# Side-chain swaps in a minibinder against a DUF465 protein

The site on the DUF465 domain-containing protein from Flammeovirga sp. SJP92 poses a mixed chemical problem: a binder must cover nonpolar side chains on helices while accommodating the charged residues beside them.

Target sequence: MKIMLDEIESSFWEIIEELDNEILKEQKIIDQRSAKKQLLDFQRINQLKRQRQHILKVRDMFHTVNNN

Starting binder, 94 residues: SGLDKAFEKYERELSPLLKELRRARRSGKASPEEIREIEARIAKTYMDGLRDASRELIKLLESMAAELAKSGGDPKEIARRKRAVELLRDFLAQ

Computed backbone of the complex, before any changes:
Amino acid sequence: MKIMLDEIESSFWEIIEELDNEILKEQKIIDQRSAKKQLLDFQRINQLKRQRQHILKVRDMFHTVNNN
Amino acid sequence: SGLDKAFEKYERELSPLLKELRRARRSGKASPEEIREIEARIAKTYMDGLRDASRELIKLLESMAAELAKSGGDPKEIARRKRAVELLRDFLAQ
Repeated sequence: MKIMLDEIESSFWEIIEELDNEILKEQKIIDQRSAKKQLLDFQRINQLKRQRQHILKVRDMFHTVNNN
Repeated sequence: SGLDKAFEKYERELSPLLKELRRARRSGKASPEEIREIEARIAKTYMDGLRDASRELIKLLESMAAELAKSGGDPKEIARRKRAVELLRDFLAQ
């Protein structure tokens, strides 16, 4: 149980880190684009942030189980 | 989303149990067995919520992997989502 929960948390952190990197890349692109294209980039950033938040919330639930 | 609905259901089911636990502790009249029973129901509700959230997260992770595959995304990122799905399925099989 403990080893599996540690692997789950580690796997989630890897994906969160990749999403953080992609969000940063999209933010830099926005600084260089027209207003229309910036709107589409904000939609993608928001999607990535929602995915990140969902994974983080489930990770927090697992963390509570792992520490109890 | 399915994950949002799973979180909302879990929060709705947990709130009255937490209130019940607080009342039992404050009354001073609840036996240790009564307290443990409320705590057991809270733990069950939490674990059921975690299982529900895990099932919905599997769907999200599979969708993310499929989107990456369609767009020619990094095979390592695809593999990470698939590994997370495998780990969640192992958890659910417990």

Target Phe12, Val58, Met61 and Phe62 supply nonpolar surface, bordered by Glu14 and Glu18 on one side and His54 and Lys57 on the other. All structures and binding outcomes here are computed predictions, with no measurements behind them. Every swap is in the binder, and each mutant is built on and compared with the running best, initially the starting design.

## The nonpolar face around target Phe12 and Phe62

The swap p.Ala84Leu enlarges a helix 3 residue that rests against target Phe12. With it, the binder is predicted to grip the target far worse. No reliable bound arrangement emerges, suggesting that a branched leucine does not fit where a methyl group did.

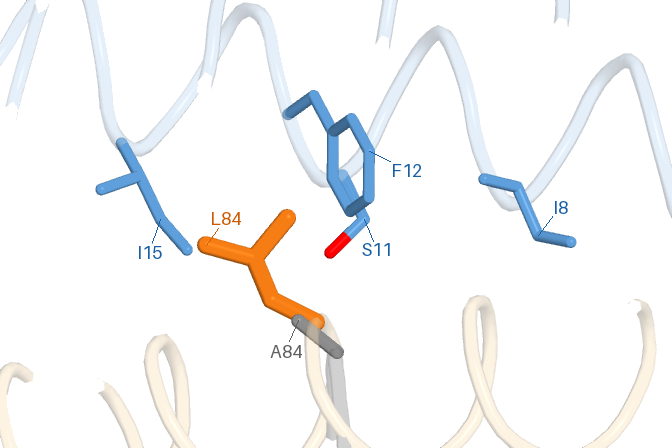
The p.Ala84Leu swap overlaid on the earlier pose, with the old side chain gray, the new one orange, and target Ile8, Ser11, Phe12 and Ile15 blue. These views use one predicted model apiece and draw its polar contacts as dashes; the description keeps to bonds found in a majority of the models.

In p.Phe7Tyr + p.Arg81Ser + p.Leu88Phe, the original phenylalanine touches target Lys57 and Val58, the arginine meets target Ile15 and pairs with Glu18, and the leucine contacts target Phe12 and Phe62. The modelled complex is likely far looser than with the running best, and its geometry is uncertain. A lost salt bridge or crowding by the larger aromatics could each contribute.

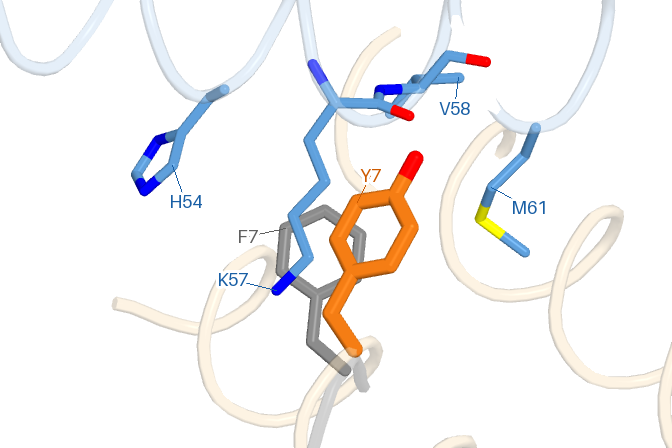
The p.Phe7Tyr swap overlaid on the earlier pose, near target Lys57 and Val58.

The swap p.Leu50Met alters a helix 2 contact with target Met61 and Phe62. Against the target, this form is predicted to perform on a par with the running best, and it is not kept. Methionine retains both partners and reaches target Val65, while binder Arg83 pairs with target Glu7. A flexible nonpolar chain apparently substitutes adequately.

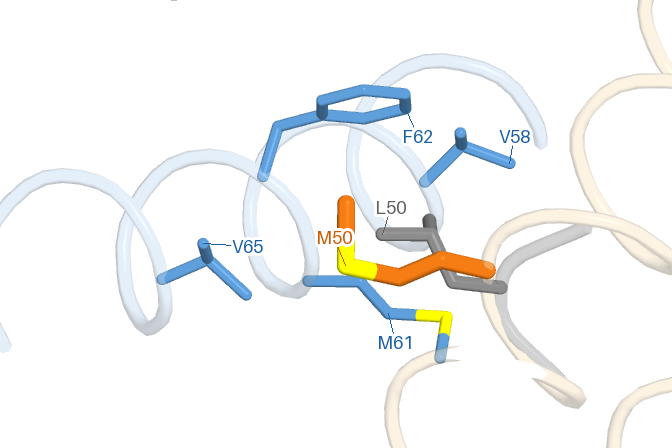
The p.Leu50Met swap beside target Met61, Phe62 and Val65.

The mutant p.Leu50Tyr + p.Leu60Trp + p.Glu77Asp changes that same leucine, another that grazes target Gln51 and His54, and a glutamate against target Glu18. Predicted binding goes down sharply. The binder cannot be placed with confidence, perhaps because the bulky rings hold the helices apart.

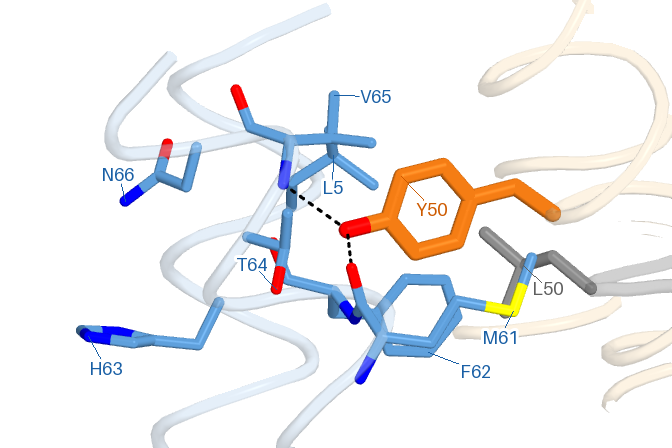
The p.Leu50Tyr swap with target Met61, Phe62 and Val65.

The swap p.Ala84Glu puts an acid in place of the alanine against target Phe12. This mutant is flagged as probably looser than the running best in the prediction. Glu84 touches target Phe12 and Ile15 and hydrogen-bonds to Ser11, but binder Arg81 loses target Ile15 and binder Leu88 loses target Phe12. As with leucine, space seems limiting, although the polar contact may soften the penalty.

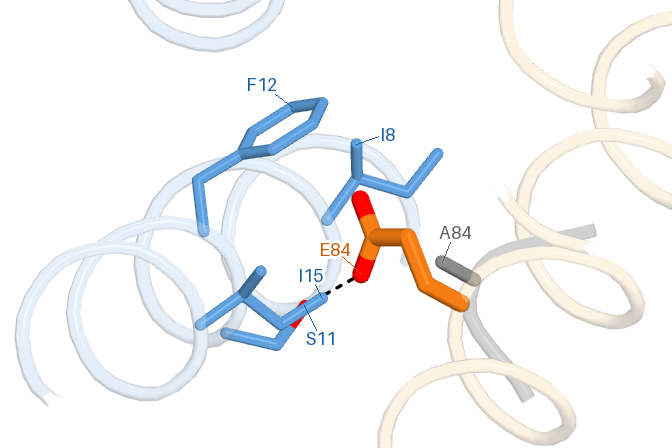
The p.Ala84Glu swap among target Ser11, Phe12 and Ile15.

## Contacts along the binder's helices and tail

The swap p.Phe7Gln removes the helix 1 ring lying on target Lys57 and Val58. With it, the binder is expected to grip far worse, and no dependable pose is found. A polar amide probably cannot replace the ring's cover of the valine and the lysine's hydrocarbon stem.

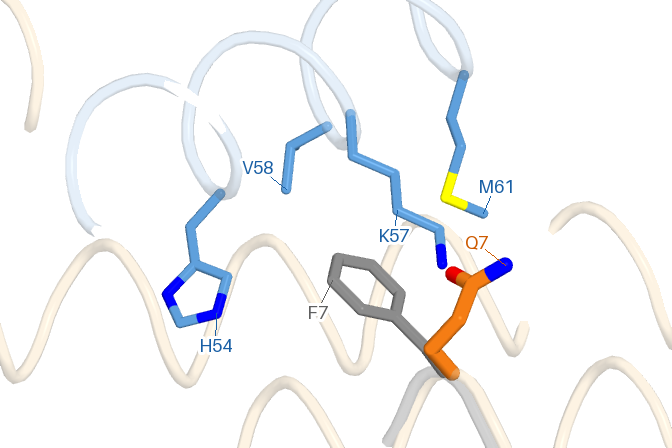
The p.Phe7Gln swap overlaid on the earlier pose, near target His54, Lys57 and Val58.

In p.Arg80Met + p.Leu87Arg + p.Leu88Gln, the arginine originally pairs with target Glu14 and Glu18. Binder Leu87 touches target Glu7 and Ile8, and binder Leu88 touches target Phe12 and Phe62. The computed complex is likely much looser than with the running best and has no settled geometry. Losing both charge pairing and nonpolar cover on helix 3 is a plausible cause.

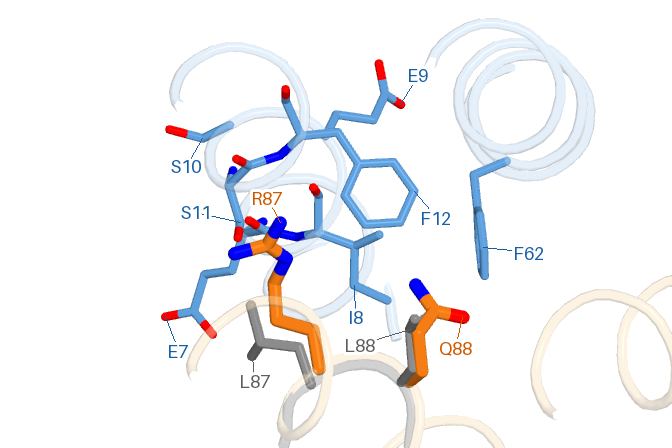
The p.Leu87Arg and p.Leu88Gln swaps overlaid on the earlier pose, near target Glu7, Ile8, Phe12 and Phe62.

The swap p.Gln94Gly removes the terminal side chain, which lies against target Met1 and Met4. This form performs about as well as the running best in the prediction and is not retained. Glycine makes no lasting contact, while binder Tyr46 hydrogen-bonds to target Thr64 and binder Arg83 pairs with target Glu7. The glutamine appears dispensable.

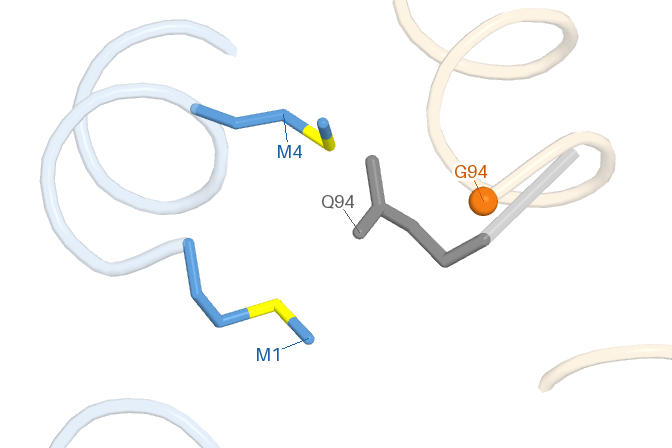
The p.Gln94Gly swap beside target Met1 and Met4.

The swap p.Leu50Val shortens the side chain on target Met61 and Phe62. Predicted binding stays put, so leucine remains. Valine preserves both contacts, and binder Ala53 now meets target Met61. Together with the methionine result, this suggests tolerance for moderately sized nonpolar residues.

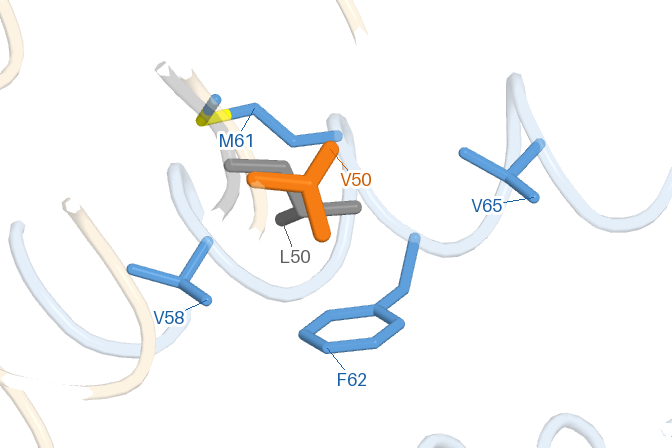
The p.Leu50Val swap beside target Met61 and Phe62.

The mutant p.Phe7Asp + p.Leu61Gln + p.Leu88Ala replaces the ring on target Lys57 and Val58, a leucine brushing target Ile15 and Ile55, and the leucine on target Phe12 and Phe62. It is predicted to be far looser than the running best. No trustworthy complex results, possibly because all three helices surrender nonpolar surface.

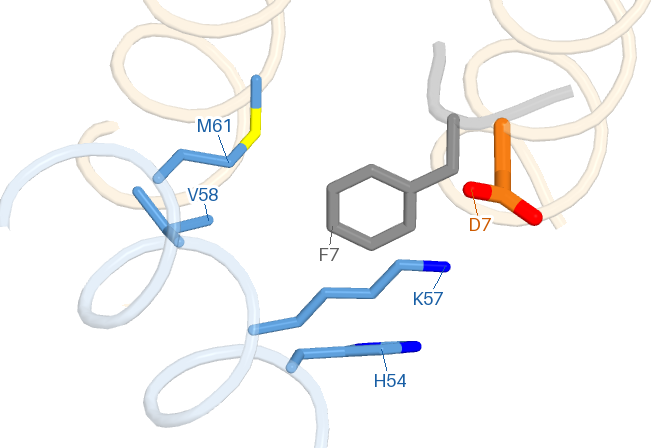
The p.Phe7Asp swap overlaid on the earlier pose, near target Lys57 and Val58.

In p.Leu3Gln + p.Leu50Tyr + p.Leu60Ile, the leucines respectively touch target His54, cover target Met61 and Phe62, and skim target Gln51 and His54. With these swaps, the binder is predicted to grip much worse, and its placement is unresolved. Both mutants containing Tyr50 fare poorly, which is consistent with crowding, but neither isolates that swap.

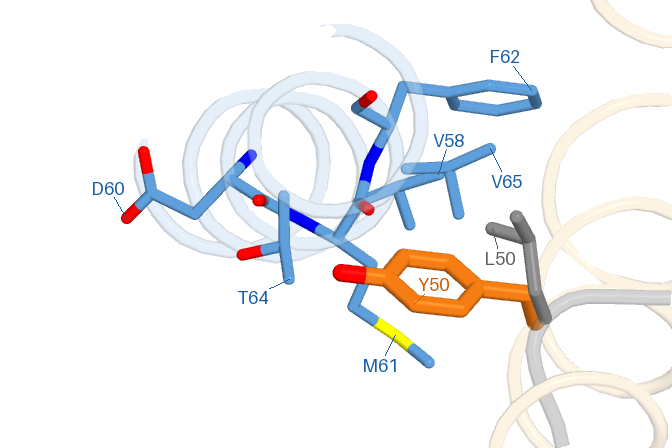
The p.Leu50Tyr swap overlaid on the earlier pose, near target Met61, Phe62 and Val65.

The mutant p.Leu87Phe + p.Phe91Glu + p.Gln94Tyr changes the leucine on target Glu7 and Ile8, the ring on target Met4 and Phe62, and the glutamine on target Met1 and Met4. The modelled complex is likely far looser than with the running best. No convincing pose remains. Placing a carboxylate in the ring's nonpolar surroundings may be costly, though the added aromatics could also interfere.

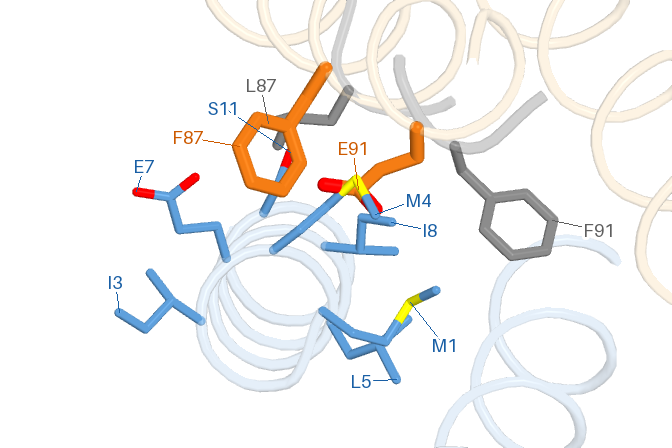
The p.Phe91Glu and p.Leu87Phe swaps overlaid on the earlier pose, near target Met4, Glu7 and Ile8.

## The rim and adjoining nonpolar contacts

The swap p.Tyr46Gln replaces a tyrosine that lies on target Met61, Thr64 and Val65 and hydrogen-bonds to the Met61 backbone. Against the target, this form is predicted to perform better, and it becomes the running best. Gln46 touches target Thr64 and hydrogen-bonds to Asn68. Binder Phe7, Leu50 and Ala53 gain contacts with target His54, Val65 and Met61, respectively, while binder Ala84 and Gln94 lose target Phe12 and Met1. Removing the ring may let helices 1 and 2 settle closer to the target.

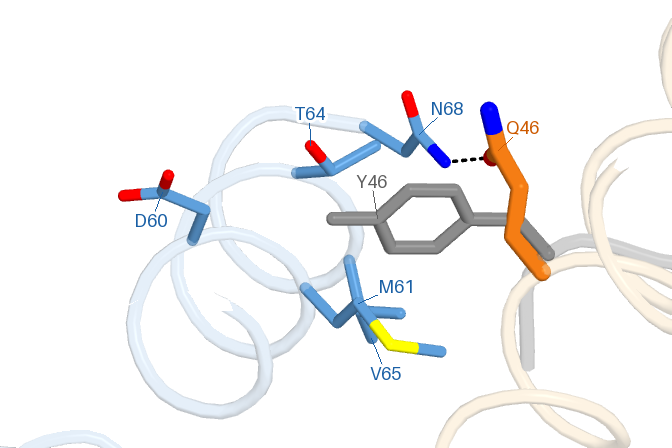
The p.Tyr46Gln swap among target Met61, Thr64, Val65 and Asn68.

In p.Leu57Val + p.Asp90Ala + p.Gln94Leu, the original leucine contacts target Phe12 and Val58, the aspartate grazes target Met4, and the glutamine rests on that methionine. Computed binding goes up, and all three swaps are carried forward. Val57 keeps only target Val58, Ala90 remains marginal, and Leu94 covers target Met1 and Met4. Binder Phe91 gains target Leu5 and Ile8, and binder Met64 gains target Ile55, although helix 2 loses some packing on target Thr64 and Val65. A slimmer central residue and a more nonpolar tail may improve the fit, but their effects cannot be separated.

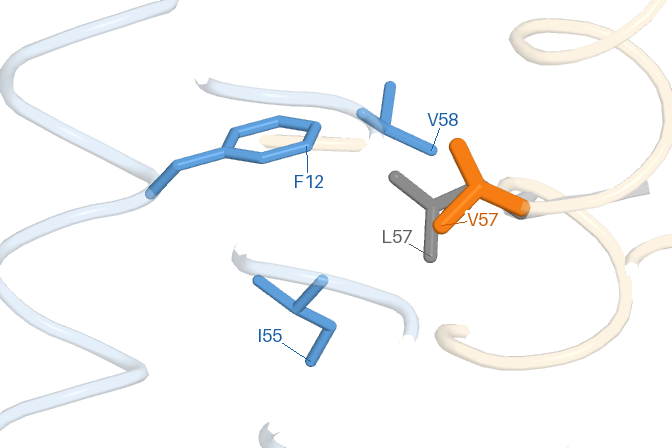
The p.Leu57Val swap near target Phe12, Ile55 and Val58.

The mutant p.Met64Tyr + p.Arg80Tyr + p.Leu87His replaces the methionine on target Leu19, Gln51 and Ile55, the arginine paired with target Glu14 and Glu18, and the leucine on target Glu7 and Ile8. The prediction flags it as probably far looser than the running best. Tyr64 keeps only target Gln51, Tyr80 touches target Glu18 without a salt bridge, and His87 hydrogen-bonds to target Ser11. Binder Asp4 and Glu11 also lose their polar links to target His54 and Lys57, suggesting that the disturbance spreads across the interface.

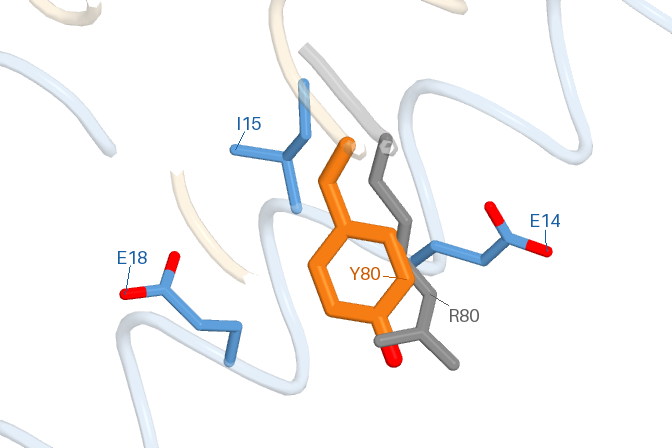
The p.Arg80Tyr swap beside target Glu14, Ile15 and Glu18.

In p.Asp52Ala + p.Glu67Asp + p.Glu77Arg, binder Asp52 has no persistent partner, Glu67 brushes target Arg44, Gln47 and Gln51, and binder Glu77 sits near the like charges of target Glu18 and Glu22. With these swaps, the binder is predicted to grip better, and all are kept. Arg77 forms salt bridges with both glutamates, whereas Ala52 and Asp67 make no stable target contact. Turning repulsion into attraction is the likeliest explanation, although no mutant tests it alone.

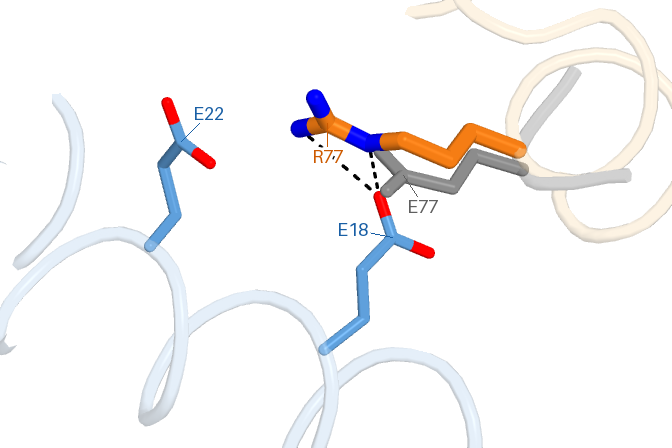
The p.Glu77Arg swap beside target Glu18 and Glu22.

## The whole interface

The overall best design carries p.Tyr46Gln + p.Asp52Ala + p.Leu57Val + p.Glu67Asp + p.Glu77Arg + p.Asp90Ala + p.Gln94Leu and is predicted to bind far better than the start.

Final sequence: SGLDKAFEKYERELSPLLKELRRARRSGKASPEEIREIEARIAKTQMDGLRAASREVIKLLESMAADLAKSGGDPKRIARRKRAVELLRAFLAL

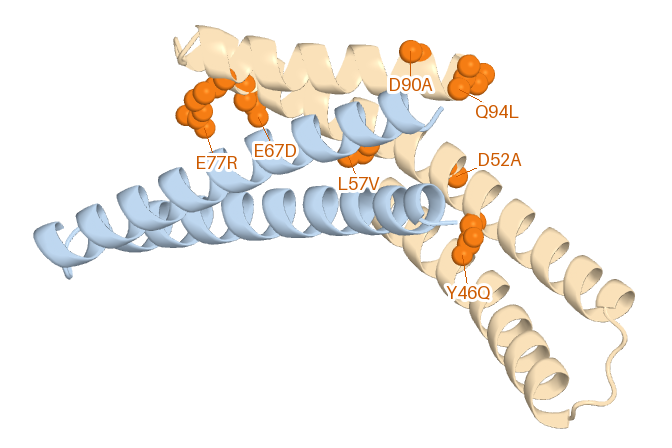
The final complex, with the target pale blue, the binder pale orange, and side chains that differ from the start as orange spheres.

The predictions favor a nonpolar binder face: phenylalanine at 7 over target Lys57 and Val58, a moderately sized nonpolar residue at 50, and a small alanine at 84. Binder Val57, Met64, Leu87, Leu88, Phe91 and Leu94 complete that face, although the evidence for these residues comes from combined swaps. At the rim, the predictions favor glutamine at 46 near target Asn68 and arginines at 77, 80 and 81 facing the acidic patch around target Glu18. They disfavor larger residues at 84, glutamine at 7, and combinations that crowd the face with aromatic rings or replace its nonpolar side chains with polar ones.